Sequence variants of a minibinder against a DUF2007 domain-containing protein

The target is a DUF2007 domain-containing protein, modelled with this sequence: MNKHRLLNMSYDLNIKLAYSDIEAHVIFKQFDEGTLGIAFTHFSDYYEKGYGSIHIYDWHELEDAKQSFEAIKEVLAGERLVSDETDSHVSN

The starting design is a 72-residue minibinder: NNLTAKQYIKILQLFAEKMSKKELKNVLIQGAKAVKKSTSKKEWRDFHYLLETYGHKVLSSKEAPAIVKFLQ

Folding the sequences together gives this model.
């Protein structure tokens, strides 16, 4: 997806973070090669490791990035936990 | 050698800003391997913070997901 869309996602997520009661970080960063990324972390003792995380990079497919973006918003709304291929998958 | 997760976290906390890119990358990679074996939530959270704070300076956006996935 394009970098402008990721920047807009970061803006929206930081607004939602500011009004959320959920203990979390939303980190917008640029890698050395110029890639933009969002690192989302949800802190909760529910997780065995004390946190769950979701990442979005500007080279992700748009549909996958949208799914991650919606998941982050749902976590910040208190509606769900982080569920990704490593935390919530039984087969892994 | 193979240091503990606590030792790698301490090294990063004290010296990450002063390491060369090569050293920082190696310490982050070796630290992730050590943290994977840890049963301490504090060590997992502390290392995760250090990885998110410093990793993008020495790992590409193609390398970073592999380490993140390795840890969760």
């Amino acid at each position: 997806m394009n970098k402008h869309r990721l920047l807009n996602m970061s803006y929206d997520l930081n607004i939602k973070l500011a009004y959320s009661d959920i203990e979390a970080h939303v980190i917008f960063k640029q890698f050395d090669e110029g890639t933009l990324g969002i690192a989302f972390t949800h802190f909760s003792d529910y997780y065995e490791k004390g946190y769950g995380s979701i990442h979005i990079y500007d080279w992700h497919e748009l549909e996958d990035a949208k799914q991650s973006f919606e998941a982050i918003k749902e976590v910040l709304a208190g509606e769900r936990l982080v569920s990704d291929e490593t935390d919530s998958h039984v087969s892994n | 050698n193979n240091l503990t997760a606590k030792q790698y976290i301490k090294i990063l906390q004290l010296f990450a800003e002063k390491m060369s890119k090569k050293e920082l990358k190696n310490v982050l990679i070796q630290g992730a391997k050590a943290v994977k074996k840890s049963t301490s939530k504090k060590e997992w959270r502390d290392f995760h913070y250090l990885l998110e704070t410093y990793g993008h300076k020495v790992l590409s956006s193609k390398e970073a997901p592999a380490i993140v996935k390795f840890l969760q």

All structures here are predictions, and the effect of each mutation is judged from the computed interface rather than measured.

The first mutant, Lys62Arg, is predicted to be helpful and becomes the working design. Position 62 lies in a binder loop, where the lysine rests against target Trp59, and the arginine keeps the same partner. Its flat guanidinium group may suit the indole ring better than lysine's amine does, although the contacts themselves show no difference.

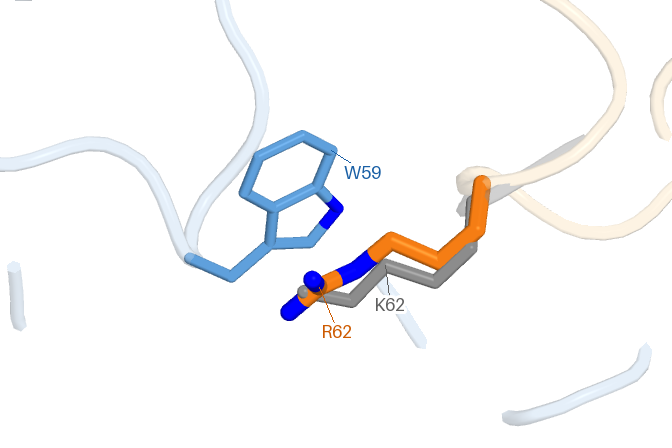
Lys62Arg beside target Trp59, with the old side chain in gray, the new one in orange and the target residue in blue. The close-ups each come from a single predicted structure, whose polar contacts are dashed; the text goes by what most predictions agree on, which may be fewer bonds.

Arg45Leu/His56Tyr is strongly disfavored by the calculation. Both positions are on binder helix 3. In the working design, Arg45 forms a salt bridge with target Glu23 and lies against Phe43 and Gly50, while binder His56 contacts target Lys29 and Phe31 and shares a backbone hydrogen bond with Asp32. The mutant cannot be placed reliably on the target. Leucine removes a charge and tyrosine needs more room, so either could be responsible.

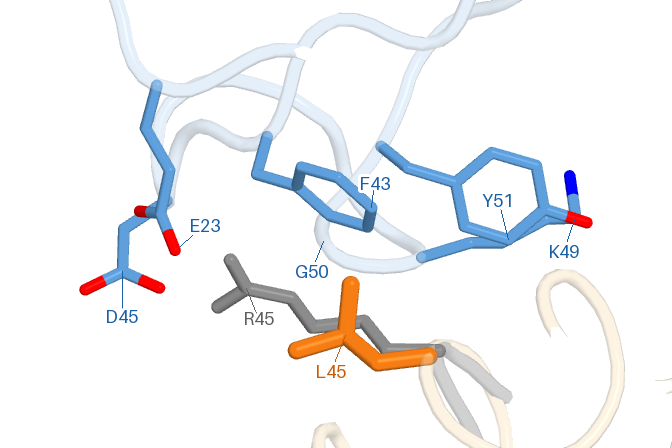
Arg45Leu overlaid on the working design's pose, near target Glu23, Phe43, Asp45 and Gly50.

With Leu59Lys, predicted binding is much weaker. This binder loop leucine only grazes target Phe31, yet lysine leaves the complex without a dependable arrangement. So slight a contact does not explain the loss, and the leucine may matter more for the shape of the binder's own loop.

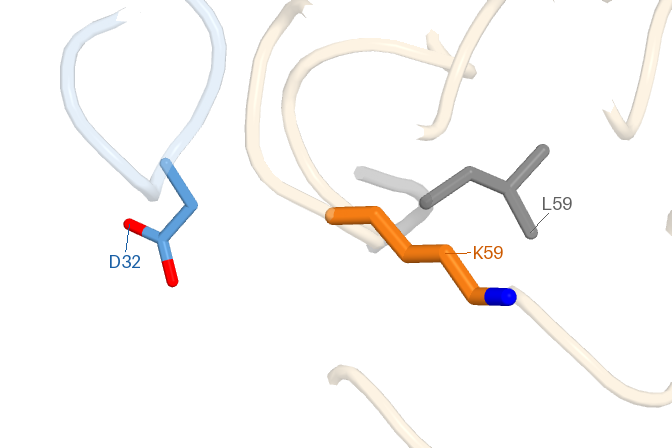
Leu59Lys superimposed on the working design's pose, with target Asp32.

Arg45Met is expected to hurt badly. The binder adopts a different pose, in which Met45 lies against target Trp59 and Tyr57 in place of the arginine's partners, Glu23, Phe43 and Gly50. Methionine is long and flexible but cannot form a salt bridge, which suggests that arginine's charged tip helps to position helix 3.

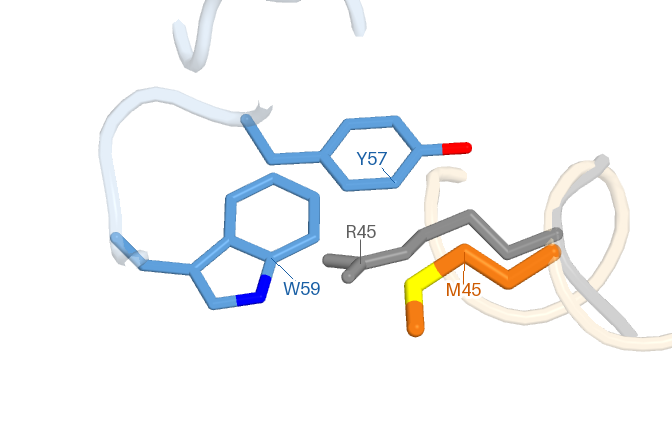
Arg45Met with target Tyr57 and Trp59, the earlier binder laid onto the mutant's pose.

Val68Leu/Lys69Ala is predicted to be very harmful. On binder helix 4, Val68 sits against target His55, while binder Lys69 has no consistent partner across the interface. No convincing complex emerges for the mutant. Leucine branches farther from the backbone than valine and may fit poorly against the histidine, but its effect cannot be separated from the loss of the lysine.

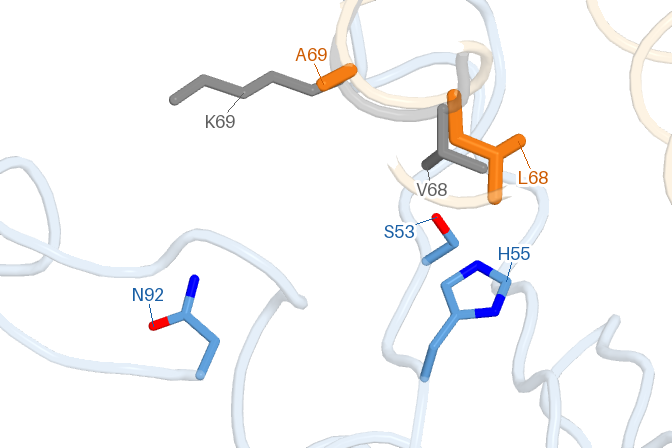
Val68Leu/Lys69Ala with target Ser53, His55 and Asn92.

The calculation disfavors Arg62Met, so arginine stays in this binder loop. Methionine still lies against target Trp59, so simply touching the ring does not appear to be enough. A plausible reading is that arginine adds an attraction between its positive charge and the aromatic face, which a neutral side chain cannot supply.

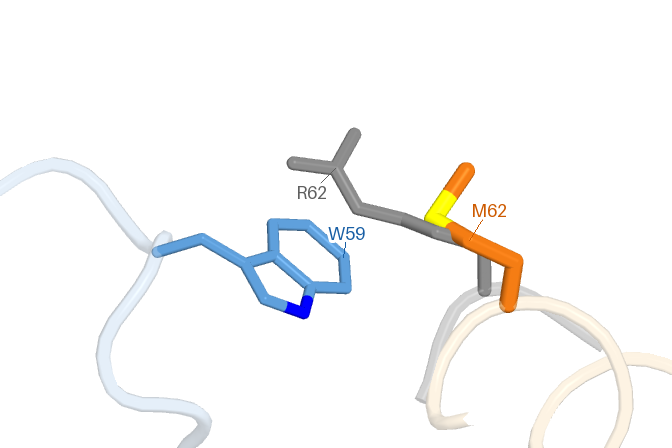
Arg62Met next to target Trp59.

Predicted binding is far weaker for Glu52Arg. Glu52, on binder helix 3, holds target Lys29 through a salt bridge and a hydrogen bond involving the backbone, and it both touches and hydrogen-bonds to target His55. With arginine, the binder's placement becomes uncertain. The likely cause is a longer, positive side chain facing the lysine that the glutamate attracts.

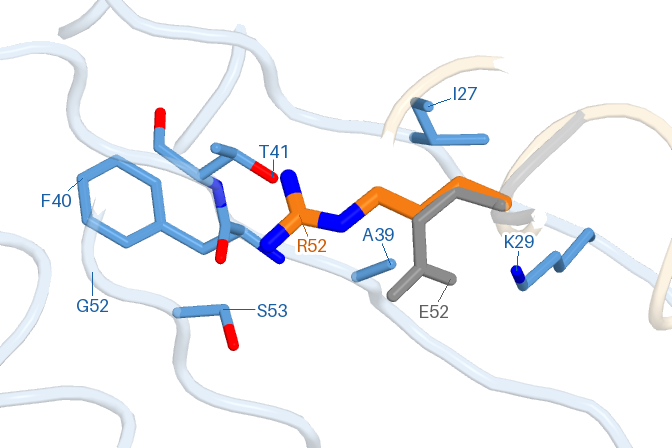
Glu52Arg laid onto the working design's pose, among target Ile27, Lys29, Ala39 and Thr41.

Arg45His/Tyr49Phe is expected to hurt a great deal. On binder helix 3, it shortens the residue that reaches target Glu23 and removes the hydroxyl from the ring that rests on target His25. The prediction settles on no trustworthy pose. The arginine's loss could be enough, given the result for Arg45Met, so this mutant says little about phenylalanine at position 49.

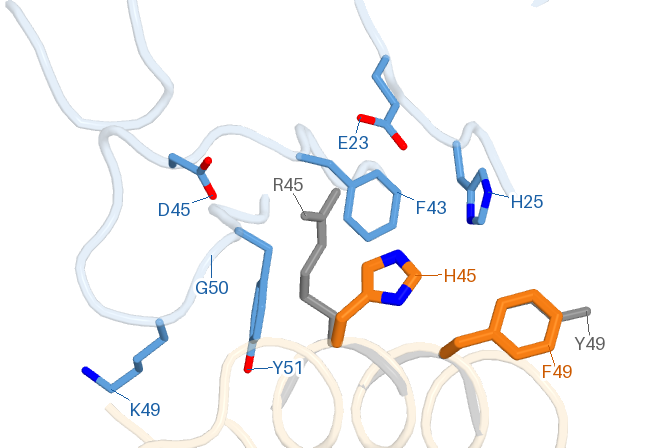
Arg45His/Tyr49Phe overlaid on the working design's pose, with target Glu23, His25, Phe43 and Asp45.

Lys21His/Glu52Gln is heavily disfavored. Lys21, on binder helix 2, forms a salt bridge with target Asp32, whereas the histidine makes no lasting contact. On helix 3, Gln52 still hydrogen-bonds to target Lys29 but loses the salt bridge and the contacts with target His55. Glutamine is nearly the same shape as glutamate, so charge pairing appears to matter, though the cost cannot be divided between the two sites.

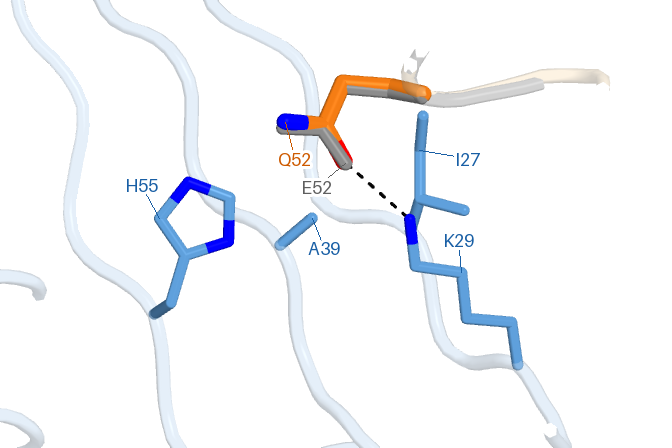
Glu52Gln with target Ile27, Lys29, Ala39 and His55.

Val68Pro is predicted to be highly harmful. The valine's contact with target His55 gives way to a model with no well-defined interface. Proline lacks the amide hydrogen that a helix uses for its backbone bonds, so it probably distorts binder helix 4 as well as changing the surface offered to the histidine.

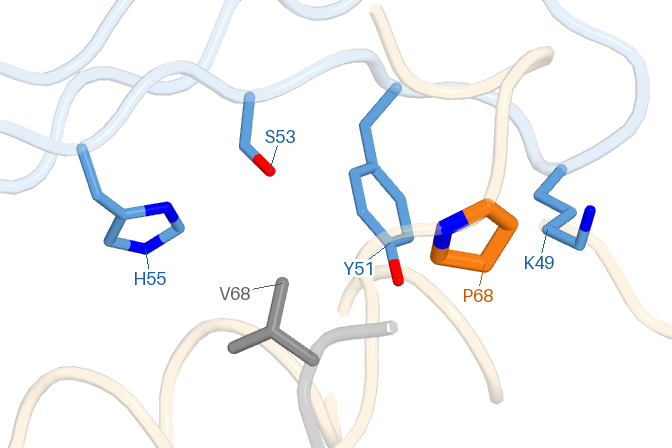
Val68Pro superimposed on the working design's pose, with target Lys49, Tyr51, Ser53 and His55.

For Ser60Phe, predicted binding is much weaker. The small serine in the binder loop only brushes target Phe31 and Glu33. Phenylalanine presses against target Asp32 and Glu33, and elsewhere binder Glu52 loses its packing against target His55. A hydrophobic ring is a poor partner for acidic side chains, and its bulk may also nudge the neighboring interface out of place.

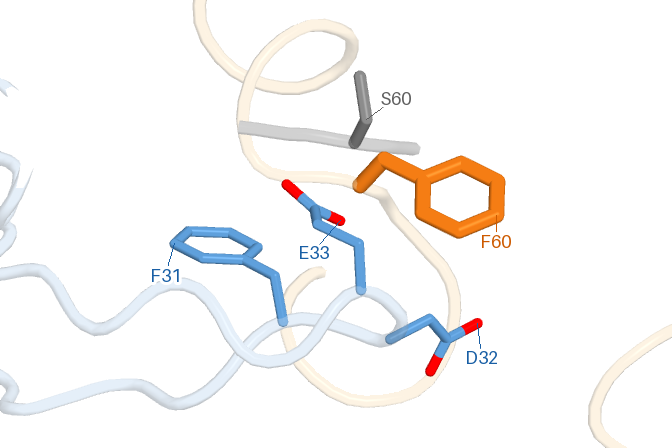
Ser60Phe beside target Phe31, Asp32 and Glu33.

The calculation strongly disfavors His48Gln. From binder helix 3, the histidine hydrogen-bonds to target Thr41 and nestles against both Thr41 and Tyr51. The glutamine mutant has no reliable docking arrangement. Because glutamine can also form hydrogen bonds, the result suggests that the flat, rigid shape of the imidazole ring matters here.

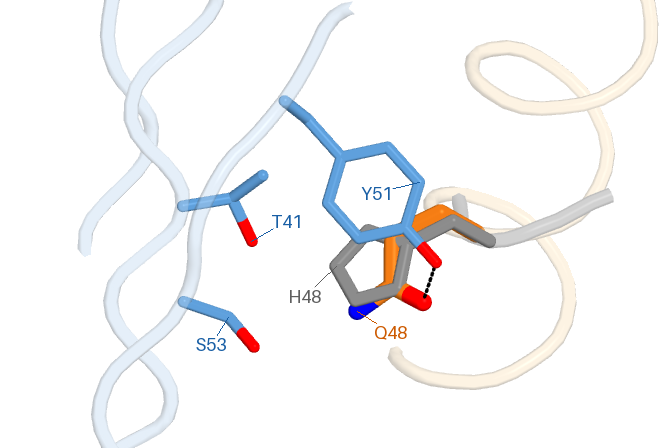
His48Gln with target Thr41, Tyr51 and Ser53.

Lys41Thr/Tyr49Glu is expected to hurt severely. Lys41, on binder helix 3, runs along target Glu48, Lys49 and Gly50 and hydrogen-bonds to the backbone of Asp45, while binder Tyr49 leans on target His25. The mutant's position is too uncertain for new contacts to be assigned. Threonine is probably too short to follow the target loop, and glutamate replaces an aromatic surface with a charge, but neither is tested alone.

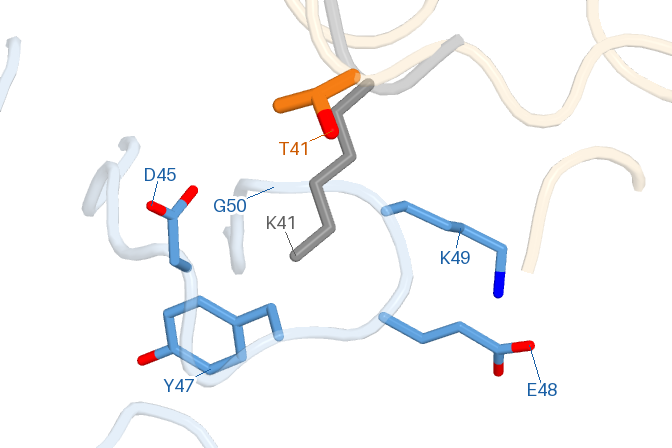
Lys41Thr laid onto the working design's pose, near target Asp45, Glu48, Lys49 and Gly50.

Glu52Lys/Ala64Glu is predicted to be very harmful. Lysine reverses the charge that binder helix 3 presents to target Lys29, and glutamate puts a larger, charged group where Ala64 of helix 4 meets target Phe31. No credible pose results. The reversal may suffice, as Glu52Arg suggests, so the tolerance of position 64 remains open.

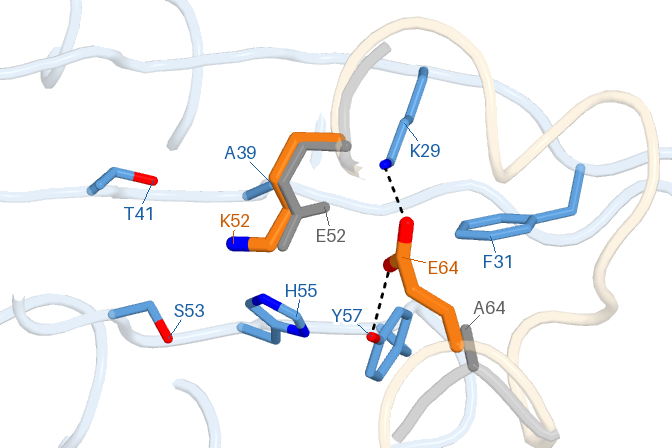
Glu52Lys/Ala64Glu with target Lys29, Phe31, His55 and Tyr57.

Leu59Phe/Val68Ile is favored by the calculation, and both mutations join Arg62 in the working design. In the binder loop, Phe59 only skims target Phe31, as leucine does, and on helix 4 Ile68 keeps the contact with target His55. Isoleucine adds a carbon while retaining valine's branch near the backbone, and phenylalanine keeps position 59 hydrophobic, unlike the earlier lysine. Either might improve the fit, but the partners are unchanged and neither mutation can be given the credit.

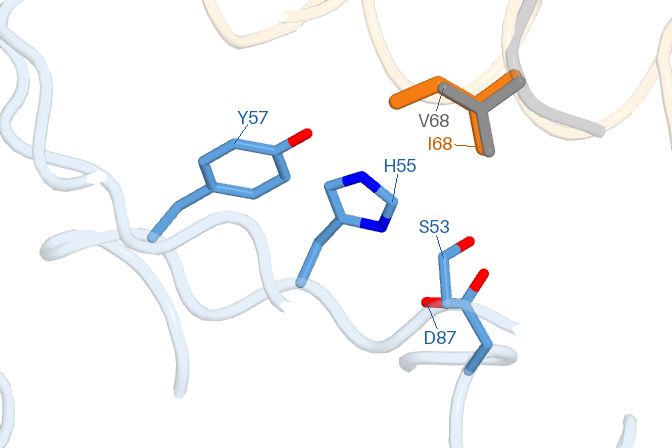
Val68Ile with target Ser53, His55, Tyr57 and Asp87.

With Trp44His, predicted binding is stronger, and the mutation is carried forward. The tryptophan on binder helix 3 touches target Lys49 and Tyr51, whereas histidine touches only Lys49. Losing a contact does not explain the gain. A smaller, more polar ring may simply sit more comfortably beside this charged target loop.

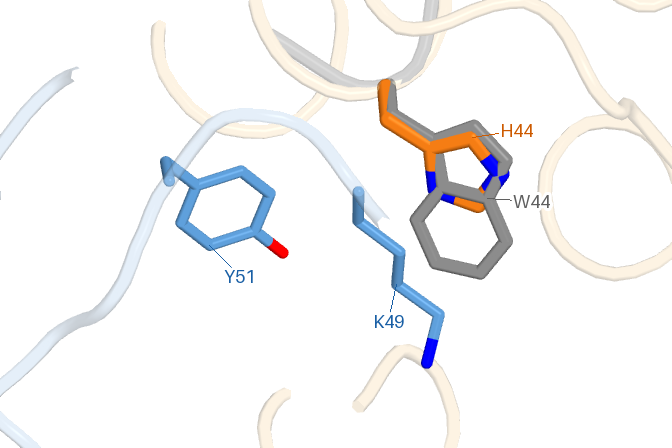
Trp44His beside target Lys49 and Tyr51.

Arg45Gln/His56Gln is expected to hurt greatly. In the current working design, binder Arg45 makes its salt bridge with target Asp45. Gln45 preserves the packing against target Phe43 and Gly50 and the hydrogen bond to the Gly50 backbone, but loses that bridge. Binder Gln56 touches target Lys29 and Phe31 just as the histidine does. The missing charge is therefore the likeliest cause, although a contribution from position 56 cannot be excluded.

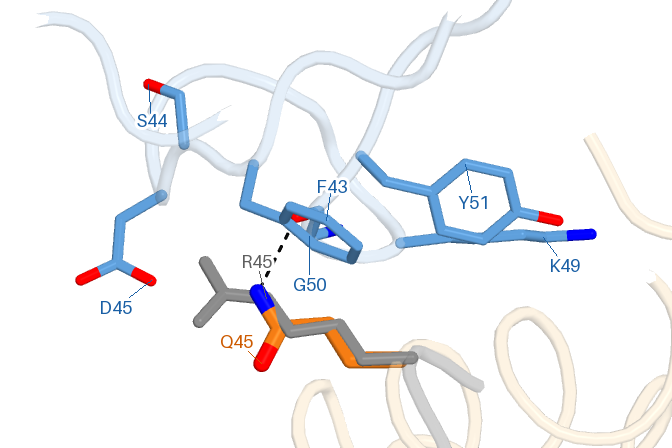
Arg45Gln with target Phe43, Asp45 and Gly50.

Lys41His/Pro65Phe is predicted to be harmful. On binder helix 3, His41 keeps the lysine's packing against target Lys49 and Gly50. It trades the bond to the backbone of target Asp45 for packing and a hydrogen bond with that residue, plus bonds to the backbones of Tyr47, Glu48 and Gly50. On helix 4, Phe65 extends the proline's contact with target Tyr57 to His55 and Trp59, and binder Ser61 also gains a contact with Tyr57. The added contacts do not account for the outcome, and they show that a busier interface need not be a more favorable one.

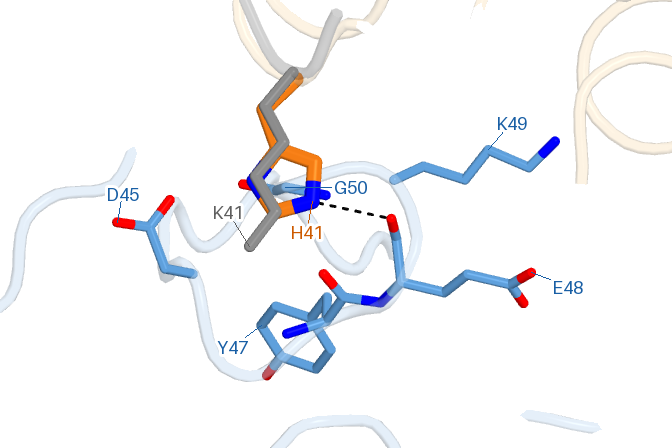
Lys41His with target Asp45, Tyr47, Glu48, Lys49 and Gly50.

Arg45Asn is strongly disfavored, leaving the working design unchanged. Where the arginine on binder helix 3 engages target Phe43, Asp45 and Gly50, asparagine yields no dependable complex. It is both short and neutral, which fits the inference from the other replacements that this position needs reach together with a positive charge.

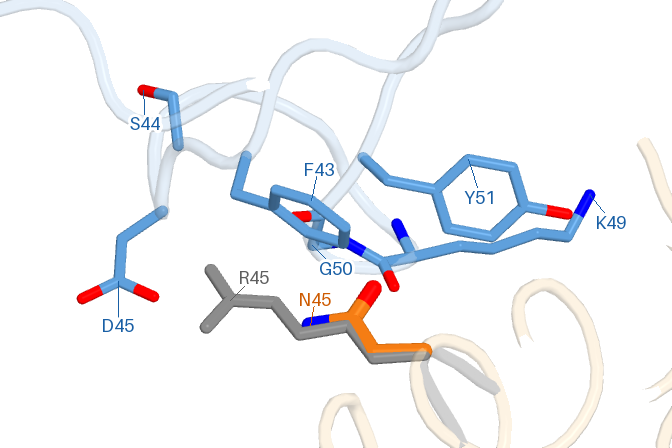
Arg45Asn overlaid on the working design's pose, near target Phe43, Asp45 and Gly50.

The best design of the series carries Trp44His/Leu59Phe/Lys62Arg/Val68Ile. Its interface is modelled with confidence, and the calculation favors it far above the starting design. Its sequence is: NNLTAKQYIKILQLFAEKMSKKELKNVLIQGAKAVKKSTSKKEHRDFHYLLETYGHKVFSSREAPAIIKFLQ

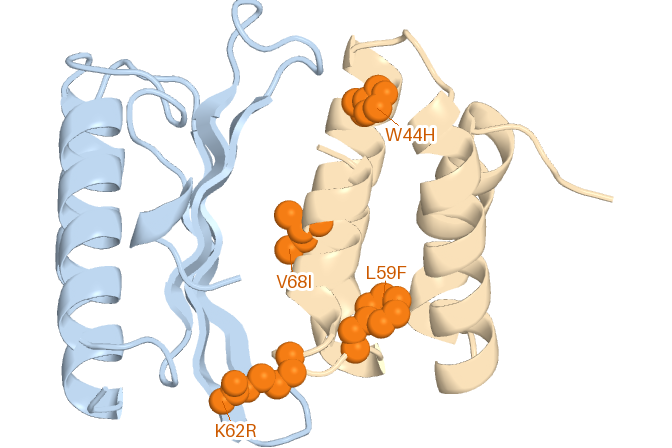
The whole complex, with the target in pale blue, the binder in pale orange and the side chains of Trp44His/Leu59Phe/Lys62Arg/Val68Ile as orange spheres.

The predictions favor a binder whose helix 3 meets this target with well-matched charged and polar side chains. The clearest preferences are arginine at 45, lying over target Phe43 and Gly50 and reaching an acidic partner (Asp45 or Glu23); histidine at 48, against target Thr41 and Tyr51; and glutamate at 52, paired with target Lys29 and His55. At binder position 44, histidine is preferred to tryptophan. Binder Lys21, Lys41, Tyr49, His56, Ala64 and Pro65 also contact the target and are reasonable to keep, although each is changed only alongside another mutation.

Beyond helix 3, the calculation prefers arginine at 62 against target Trp59. Binder Ser61, which is never varied, hydrogen-bonds to target Glu33, Thr35 and Trp59. A hydrophobic residue at 59 and a beta-branched one at 68, facing target His55, appear to suit the site, with phenylalanine and isoleucine the best pair tried. The changes expected to hurt include removing the charge at 45, reversing it at 52, replacing the ring at 48 with an amide, and placing lysine at 59, a bulky ring at 60 or proline at 68.